# Mutating a minibinder against CymR

The target was the bacterial HTH-type transcriptional regulator CymR.

Target sequence: MLSITSKSPYALQALTELARSDGDAPVPIAELARRRAIPVQFLEQLFAILRRAGLLRSQRGVKGGYLFARLPREITVLEVVELLDGPFGRDAVGIFAEAAAAARAVLESTTIQDVVDREVRDAGVAMYYI

Starting binder sequence: ESLEEKLERLLLEIHEETNDSSVYDSHWYYQKSKEDPEGALRKALRVFRRLRSKYPSASEKLDALEEVVEELVEENREALAAQ

Structure prediction before any mutation:
Amino acid sequence: MLSITSKSPYALQALTELARSDGDAPVPIAELARRRAIPVQFLEQLFAILRRAGLLRSQRGVKGGYLFARLPREITVLEVVELLDGPFGRDAVGIFAEAAAAARAVLESTTIQDVVDREVRDAGVAMYYI
Amino acid sequence: ESLEEKLERLLLEIHEETNDSSVYDSHWYYQKSKEDPEGALRKALRVFRRLRSKYPSASEKLDALEEVVEELVEENREALAAQ
């Protein structure tokens, strides 16, 4: 089960944006969606799942929004993927089971903080695709 | 209404009609078209074909959505060619 959906990539983009913001203040979901060009209604659904799973918490009111309930360094990419898209790579057989296990191990060893750190490190370098 | 505003409106309308969030995969593929217009369009068209088959009543909205995605992808193709 290695098919692409928009759930995991968009959730990771928004979580990265949240982790890069001021950690003391909630970030409104419309702002996260705007910053990462994510359809806001879709992001609301994704974040509701993550909140119910205990990764995020929300505050109401004019200055409300979302905060991490668990530290970004404690949340793996794999657990975000599996919350949104279900078990990763569990249906693969034979040599494809080996490939899926390798991919799963990368996701399991990568935290939201690792993604943030990578993005920050890359900020001064233009990325080109030829 | 901009093309991007029309895109988001049609995505919401189709999602509300079908209760199928996979329509948002076409938005993801539109974004990937900044890097690979032809590959991204091919994948978006696959999403539309699947959704038309599953939800025949949404076909008119899906046709409109496809037209918007094709225009946005073409804009990205032109932008890449100008680099």
């Amino acid at each position: 089960m290695l098919s692409i959906t928009s759930k995991s990539p968009y959730a990771l983009q928004a979580l990265t944006e949240l982790a890069r913001s001021d950690g003391d203040a909630p970030v409104p979901i419309a702002e996260l969606a705007r910053r990462r060009a994510i359809p806001v209604q879709f992001l609301e659904q994704l974040f509701a799942i993550l909140r119910r799973a205990g990764l995020l918490r929300s505050q109401r009111g004019v200055k409300g929004g979302y905060l991490f309930a668990r530290l970004p360094r404690e949340i793996t990419v794999l657990e975000v993927v599996e919350l949104l898209d279900g078990p990763f790579g569990r249906d693969a057989v034979g040599i494809f089971a080996e490939a899926a296990a390798a991919a799963r191990a990368v996701l399991e060893s990568t935290t939201i903080q690792d993604v943030v750190d990578r993005e920050v490190r890359d900020a001064g370098v233009a990325m080109y695709y030829i | 209404e901009s093309l991007e505003e029309k895109l988001e409106r049609l995505l919401l309308e189709i999602h509300e009609e079908t209760n199928d969030s996979s329509v948002y995969d076409s938005h993801w593929y539109y974004q990937k078209s900044k890097e690979d217009p032809e590959g991204a369009l091919r994948k978006a068209l696959r999403v539309f074909r699947r959704l038309r088959s599953k939800y025949p009543s949404a076909s008119e909205k899906l046709d409109a959505l496809e037209e918007v995605v094709e225009e946005l992808v073409e804009e990205n193709r032109e932008a890449l060619a100008a680099q």

All structures and changes in binding described here were predicted by computer, and none was measured.

## Step 1. Lysine in place of Gln31

The starting binder served as the template, the design to be mutated until a better one replaced it. Its Gln31, in helix 2, hydrogen-bonded to the backbone of Ala37 in a target loop. With lysine there, predicted affinity was about the same, and the template was kept.

Lys31 hydrogen-bonded to the target backbone at Arg36 and Ala37 and lay against target Tyr10. The cost of immobilizing a long, charged side chain may have offset these added contacts.

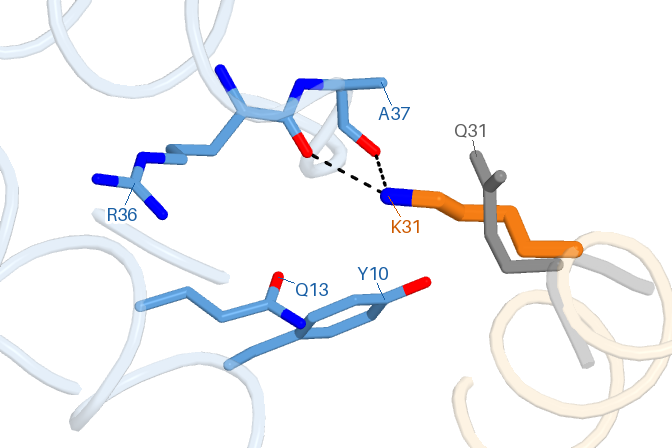
Lysine (orange) in place of binder Gln31 (gray), with target Tyr10, Gln13, Arg36 and Ala37 in blue. The close-ups each come from a single predicted structure, whose polar contacts are dashed; the discussion ignores those that don't recur across predictions.

## Step 2. Tryptophan in place of Tyr30

Binder Tyr30, also in helix 2, had no lasting contact with the target. Tryptophan gave a far lower predicted affinity and was discarded.

The model could no longer place the binder reliably. The contacts did not explain this, although the larger ring may have disturbed the binder's own packing.

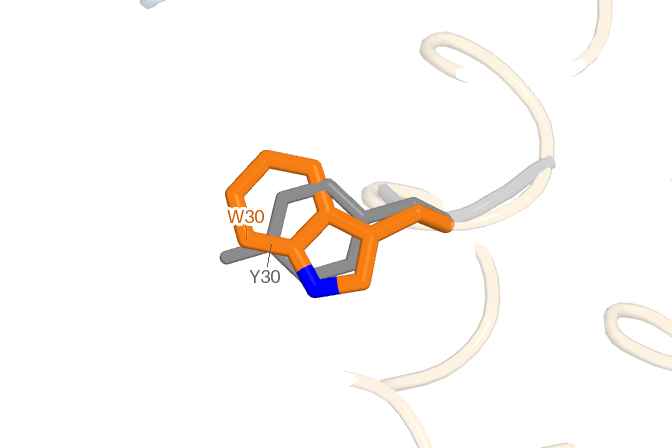
Tryptophan in place of binder Tyr30, laid onto the template's pose, with no target residue close enough to draw.

## Step 3. Valine in place of His27

His27, in the binder's second helix, hydrogen-bonded to target Tyr10 and rested against target Pro39. Predicted affinity fell steeply with valine, so histidine stayed.

No dependable arrangement of the complex emerged. Valine's short side chain cannot form a hydrogen bond, and it probably could not span the two target residues as the ring had.

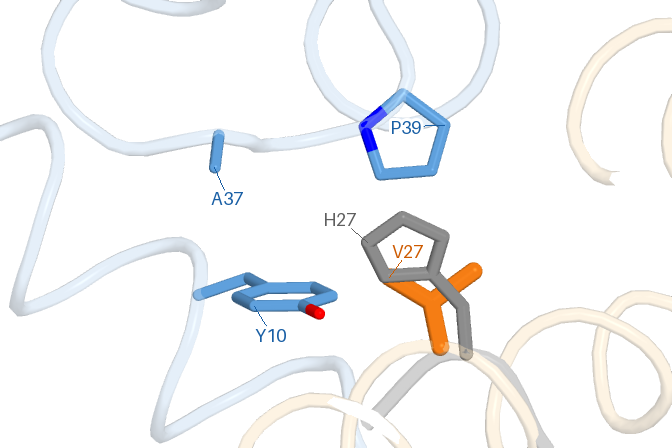
Valine in place of binder His27, laid onto the template's pose, with target Tyr10, Ala37 and Pro39.

## Step 4. Histidine in place of Asp25

From helix 2, binder Asp25 hydrogen-bonded to both the backbone and the side chain of target Ser6. The histidine variant had much lower predicted affinity and was dropped.

Its position on the target was uncertain. A small carboxylate suits the start of a helix, where Ser6 lay, because backbone NH groups there lack partners. A larger, mostly neutral ring was probably a poor substitute.

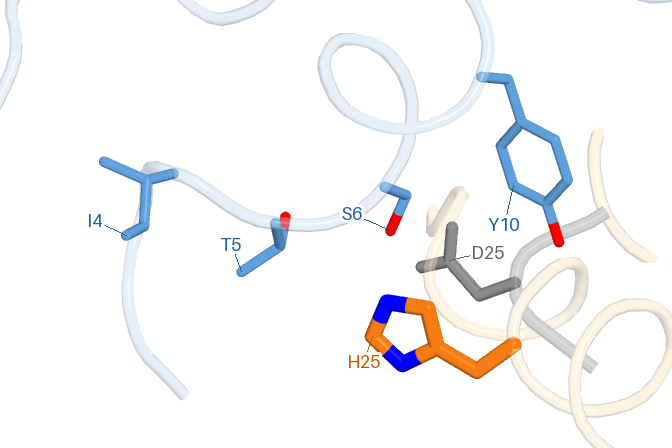
Histidine in place of binder Asp25, with target Ile4, Thr5, Ser6 and Tyr10.

## Step 5. Threonine in place of Lys43

Lys43 lay in binder helix 3 and made no consistent target contact. With threonine, predicted affinity was far lower, and the template was retained.

The model found no convincing binding mode, and no lost contact of Lys43 accounted for that. Threonine branches at its beta carbon and favors helices less than lysine, so the fold may have suffered.

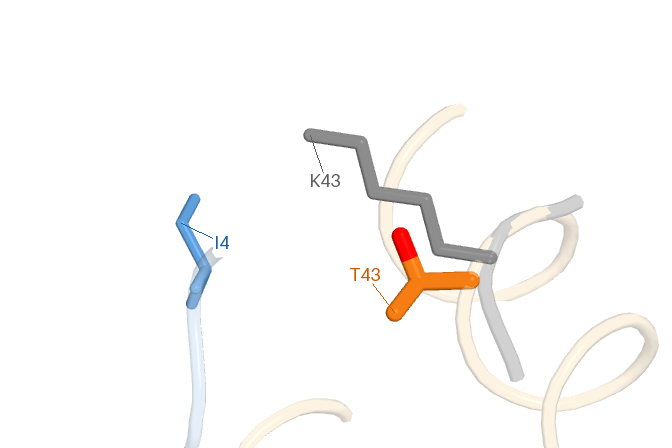
Threonine in place of binder Lys43, laid onto the template's pose, with target Ile4.

## Step 6. Methionine in place of His27

This mutation returned to binder His27, the link between target Tyr10 and Pro39. Methionine lowered predicted affinity sharply and was not kept.

The complex could not be modelled with confidence. Methionine has more reach than valine but is a poor hydrogen-bond partner, suggesting that nonpolar packing could not replace the bond to Tyr10.

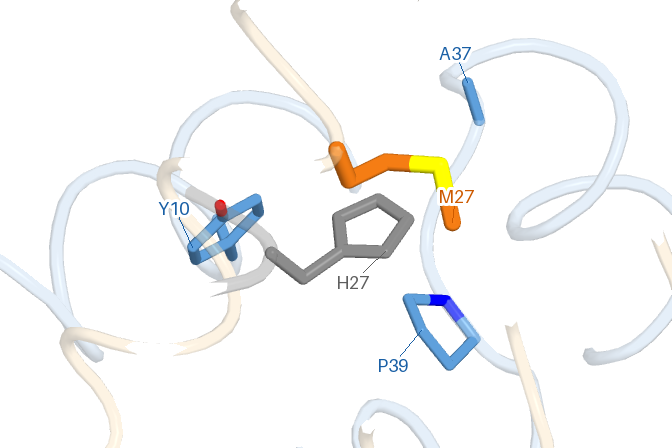
Methionine in place of binder His27, with target Tyr10, Ala37 and Pro39.

## Step 7. Glutamine in place of Lys32

Binder Lys32, in helix 2, had no regular partner on the target. Predicted affinity was higher with glutamine, and this variant became the template.

Gln32 had no such partner either, but binder Glu8 now lay against target Pro39, and binder Trp28 against target Thr5. The benefit therefore seemed indirect, perhaps a small adjustment in docking after removal of a positive charge.

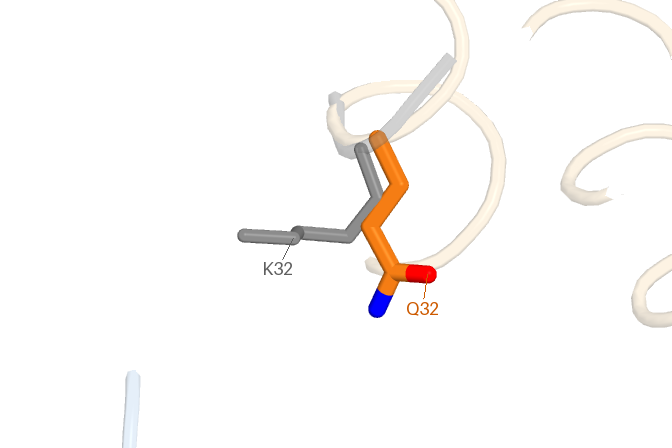
Glutamine in place of binder Lys32, with no target residue close enough to draw.

## Step 8. Asparagine in place of His15

His15, in binder helix 1, hydrogen-bonded to Gln45 in a target helix. Asparagine raised predicted affinity and joined Gln32 in the template.

Asn15 preserved the bond to Gln45, while binder Ser21 came to rest against target Phe42. The compact amide may have satisfied the same polar partner while letting neighboring surfaces fit more closely.

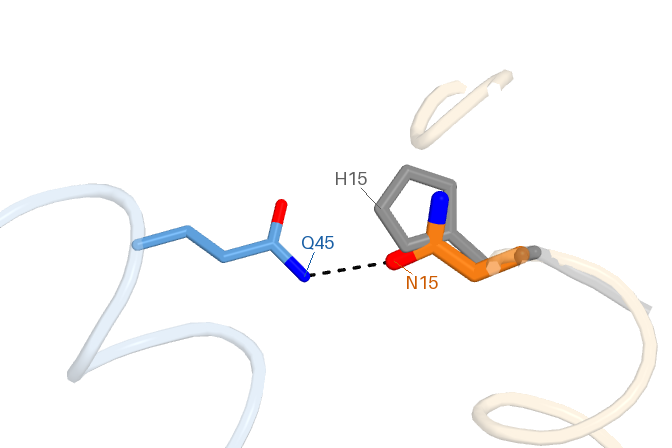
Asparagine in place of binder His15, with target Gln45.

## Step 9. Methionine in place of Trp28

Binder Trp28 projected from helix 2 onto target Thr5, Ser6, Pro9 and Tyr10. With methionine, predicted affinity was higher, and the mutation was carried forward.

Met28 gave up Thr5 but kept the other contacts, and its backbone formed a hydrogen bond to Tyr10. A flexible, nonpolar chain probably fitted this patch better than the rigid indole, allowing the backbone to approach.

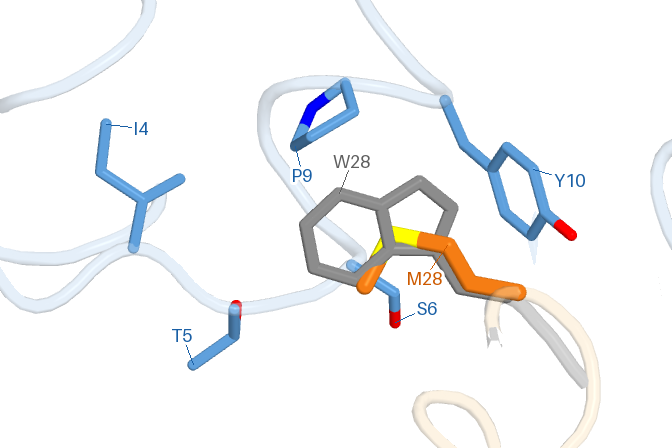
Methionine in place of binder Trp28, with target Ile4, Thr5, Ser6, Pro9 and Tyr10.

## Step 10. Glutamate in place of Met28

The binder's new Met28 touched target Ser6, Pro9 and Tyr10, with its backbone hydrogen-bonded to the tyrosine. Glutamate made predicted affinity far lower, so methionine remained.

Glu28 made the same contacts, including the hydrogen bond, so these alone did not explain the loss. The likely cost was stripping water from a carboxylate to set it against proline and tyrosine rings.

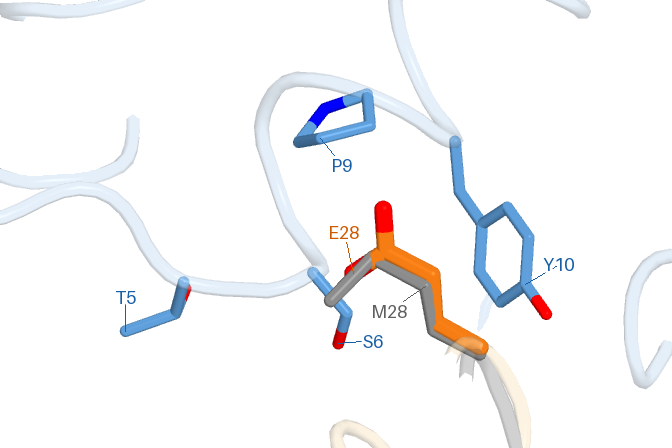
Glutamate in place of binder Met28, with target Thr5, Ser6, Pro9 and Tyr10.

## Step 11. Threonine in place of Ser2

Ser2 sat in a loop at the binder's N terminus, without a persistent target contact. Threonine left predicted affinity essentially unchanged and was not adopted.

Thr2 did not engage the target either, and an extra methyl group here probably mattered little.

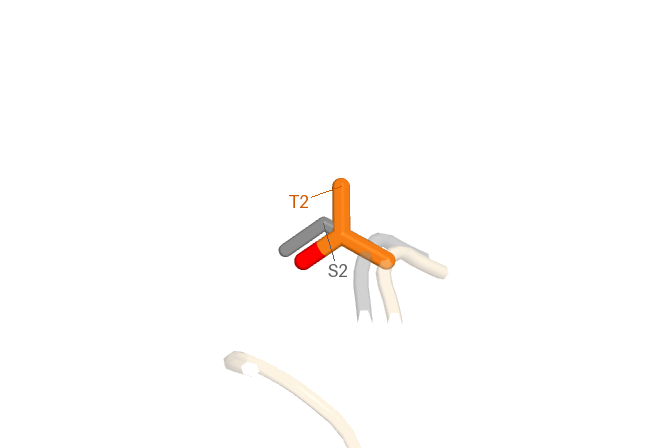
Threonine in place of binder Ser2, with no target residue close enough to draw.

## Step 12. Aspartate in place of Ser21

In the current template, Ser21 of helix 2 only grazed target Lys7, Phe42 and Gln45. Predicted affinity with aspartate was much the same, and serine stayed.

Asp21 formed a salt bridge with Lys7 and leaned on Phe42. Charged groups give up favorable interactions with water when they pair, which may have cancelled the attraction.

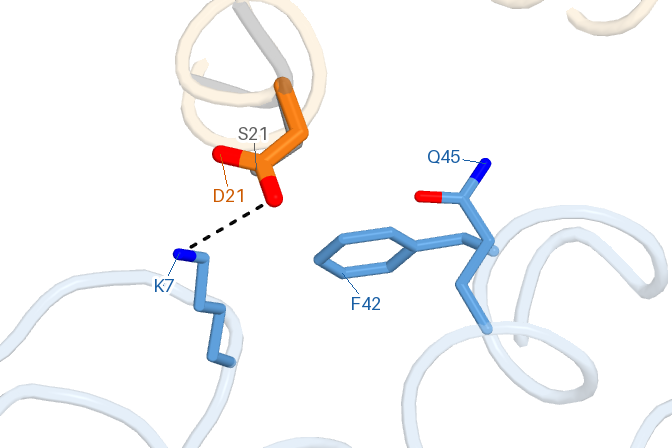
Aspartate in place of binder Ser21, with target Lys7, Phe42 and Gln45.

## Step 13. Arginine in place of Gln31

Binder Gln31 still hydrogen-bonded to the backbone of target Ala37. Arginine brought a large drop in predicted affinity and was set aside.

The model gave no trustworthy placement for this variant. Because lysine had been tolerated, albeit in an earlier template, positive charge alone was an unlikely cause. The broad guanidinium group may have fitted poorly beside the target loop.

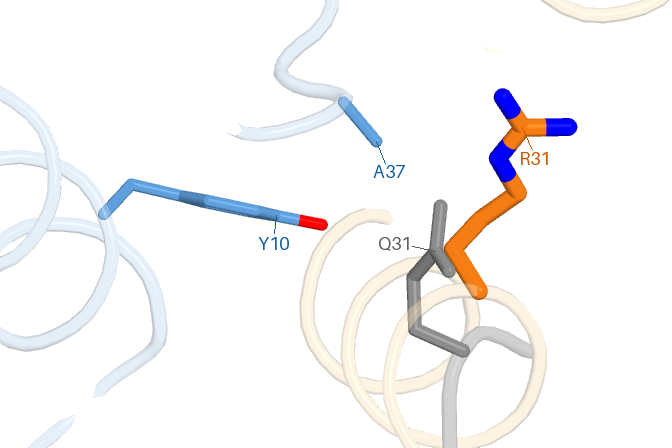
Arginine in place of binder Gln31, with target Tyr10 and Ala37.

## Step 14. Isoleucine in place of Asp25

Binder Asp25 now touched target Thr5 as well as bonding to the backbone and side chain of target Ser6. Predicted affinity was much lower with isoleucine, and aspartate was retained.

The binding geometry became uncertain. Isoleucine's side chain cannot accept hydrogen bonds, and together with the histidine result this pointed to a need for a compact, probably negatively charged acceptor.

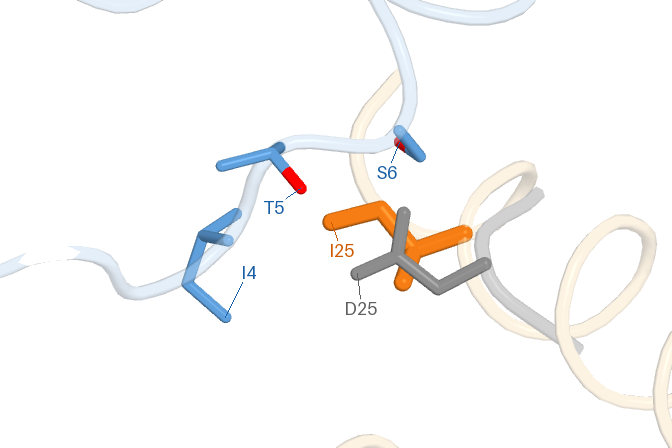
Isoleucine in place of binder Asp25, with target Ile4, Thr5 and Ser6.

## Step 15. Threonine in place of Ser26

Binder Ser26 lay between two interface residues of helix 2 but had no stable target contact itself. Predicted affinity held about level with threonine, leaving the template as it was.

Thr26 likewise stayed out of the interface, presumably because the turn of the helix directed it away.

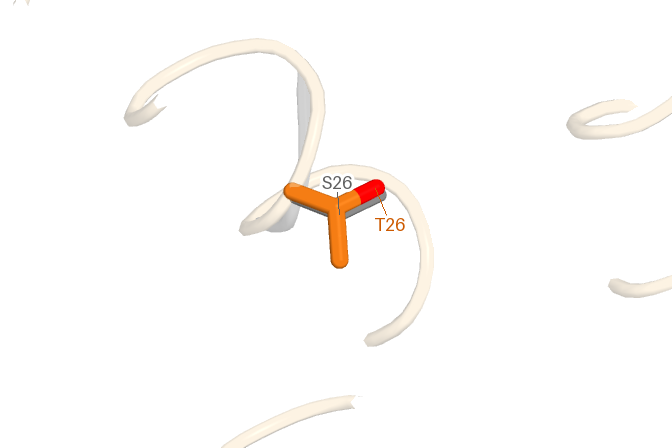
Threonine in place of binder Ser26, with no target residue close enough to draw.

## Step 16. Phenylalanine in place of His27

Binder His27 had kept its hydrogen bond to target Tyr10 and its contact with target Pro39. Phenylalanine gave a far lower predicted affinity and was rejected.

No well-defined complex was predicted. Phenylalanine offers a flat ring without histidine's nitrogens, so, as with valine and methionine, loss of the hydrogen bond was the likely cause.

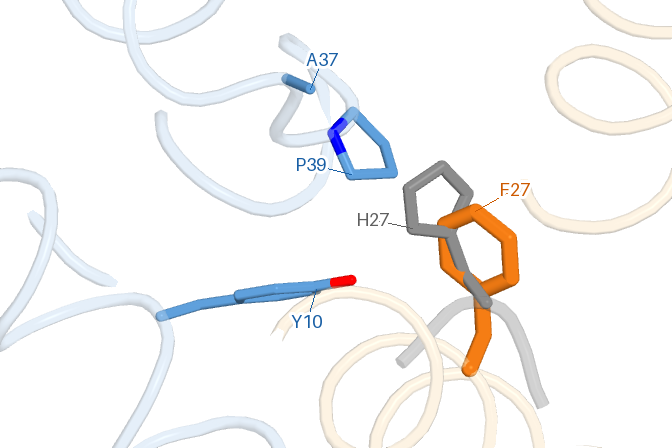
Phenylalanine in place of binder His27, laid onto the template's pose, with target Tyr10, Ala37 and Pro39.

## The final design and what the predictions favored

The best design was the template from step 9, with asparagine in place of His15, methionine in place of Trp28 and glutamine in place of Lys32. Its interface was modelled with confidence, and its predicted affinity was far higher than that of the starting binder.

Final binder sequence: ESLEEKLERLLLEINEETNDSSVYDSHMYYQQSKEDPEGALRKALRVFRRLRSKYPSASEKLDALEEVVEELVEENREALAAQ

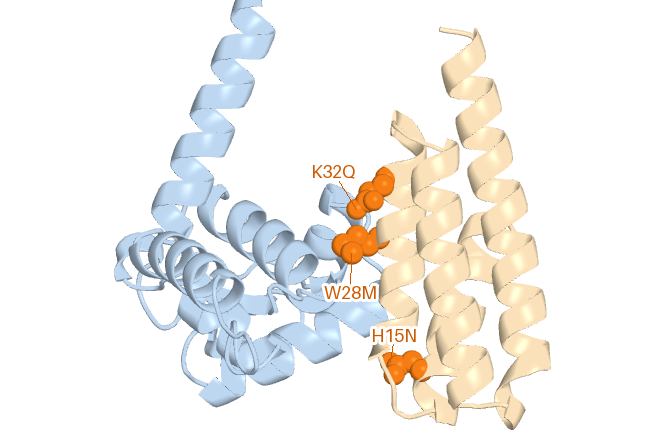
The final complex, with the target pale blue, the binder pale orange and the side chains that differ from the start as orange spheres.

The predictions favored an interface centered on binder helix 2. Position 25 called for a small acceptor, aspartate, facing target Ser6, and position 27 for a hydrogen-bonding ring, histidine, spanning target Tyr10 and Pro39. Position 28 did best with flexible, nonpolar methionine over target Ser6, Pro9 and Tyr10. Position 31 suited a slender donor, glutamine or lysine, facing the backbone of target Ala37, and glutamine was preferred to lysine at position 32, apparently indirectly.

In helix 1, the model favored a compact amide at position 15, opposite target Gln45. Binder Glu8, Leu12 and Tyr24 together covered target Pro39, Gln41 and Phe42, but their preferences went untested.

The mutations to avoid, by these predictions, were histidine or isoleucine at binder position 25, nonpolar side chains at 27, a negative charge at 28 and arginine at 31. Tryptophan at 30 and threonine at 43 were also strongly disfavored, although the residues they replaced had no firm contact with CymR.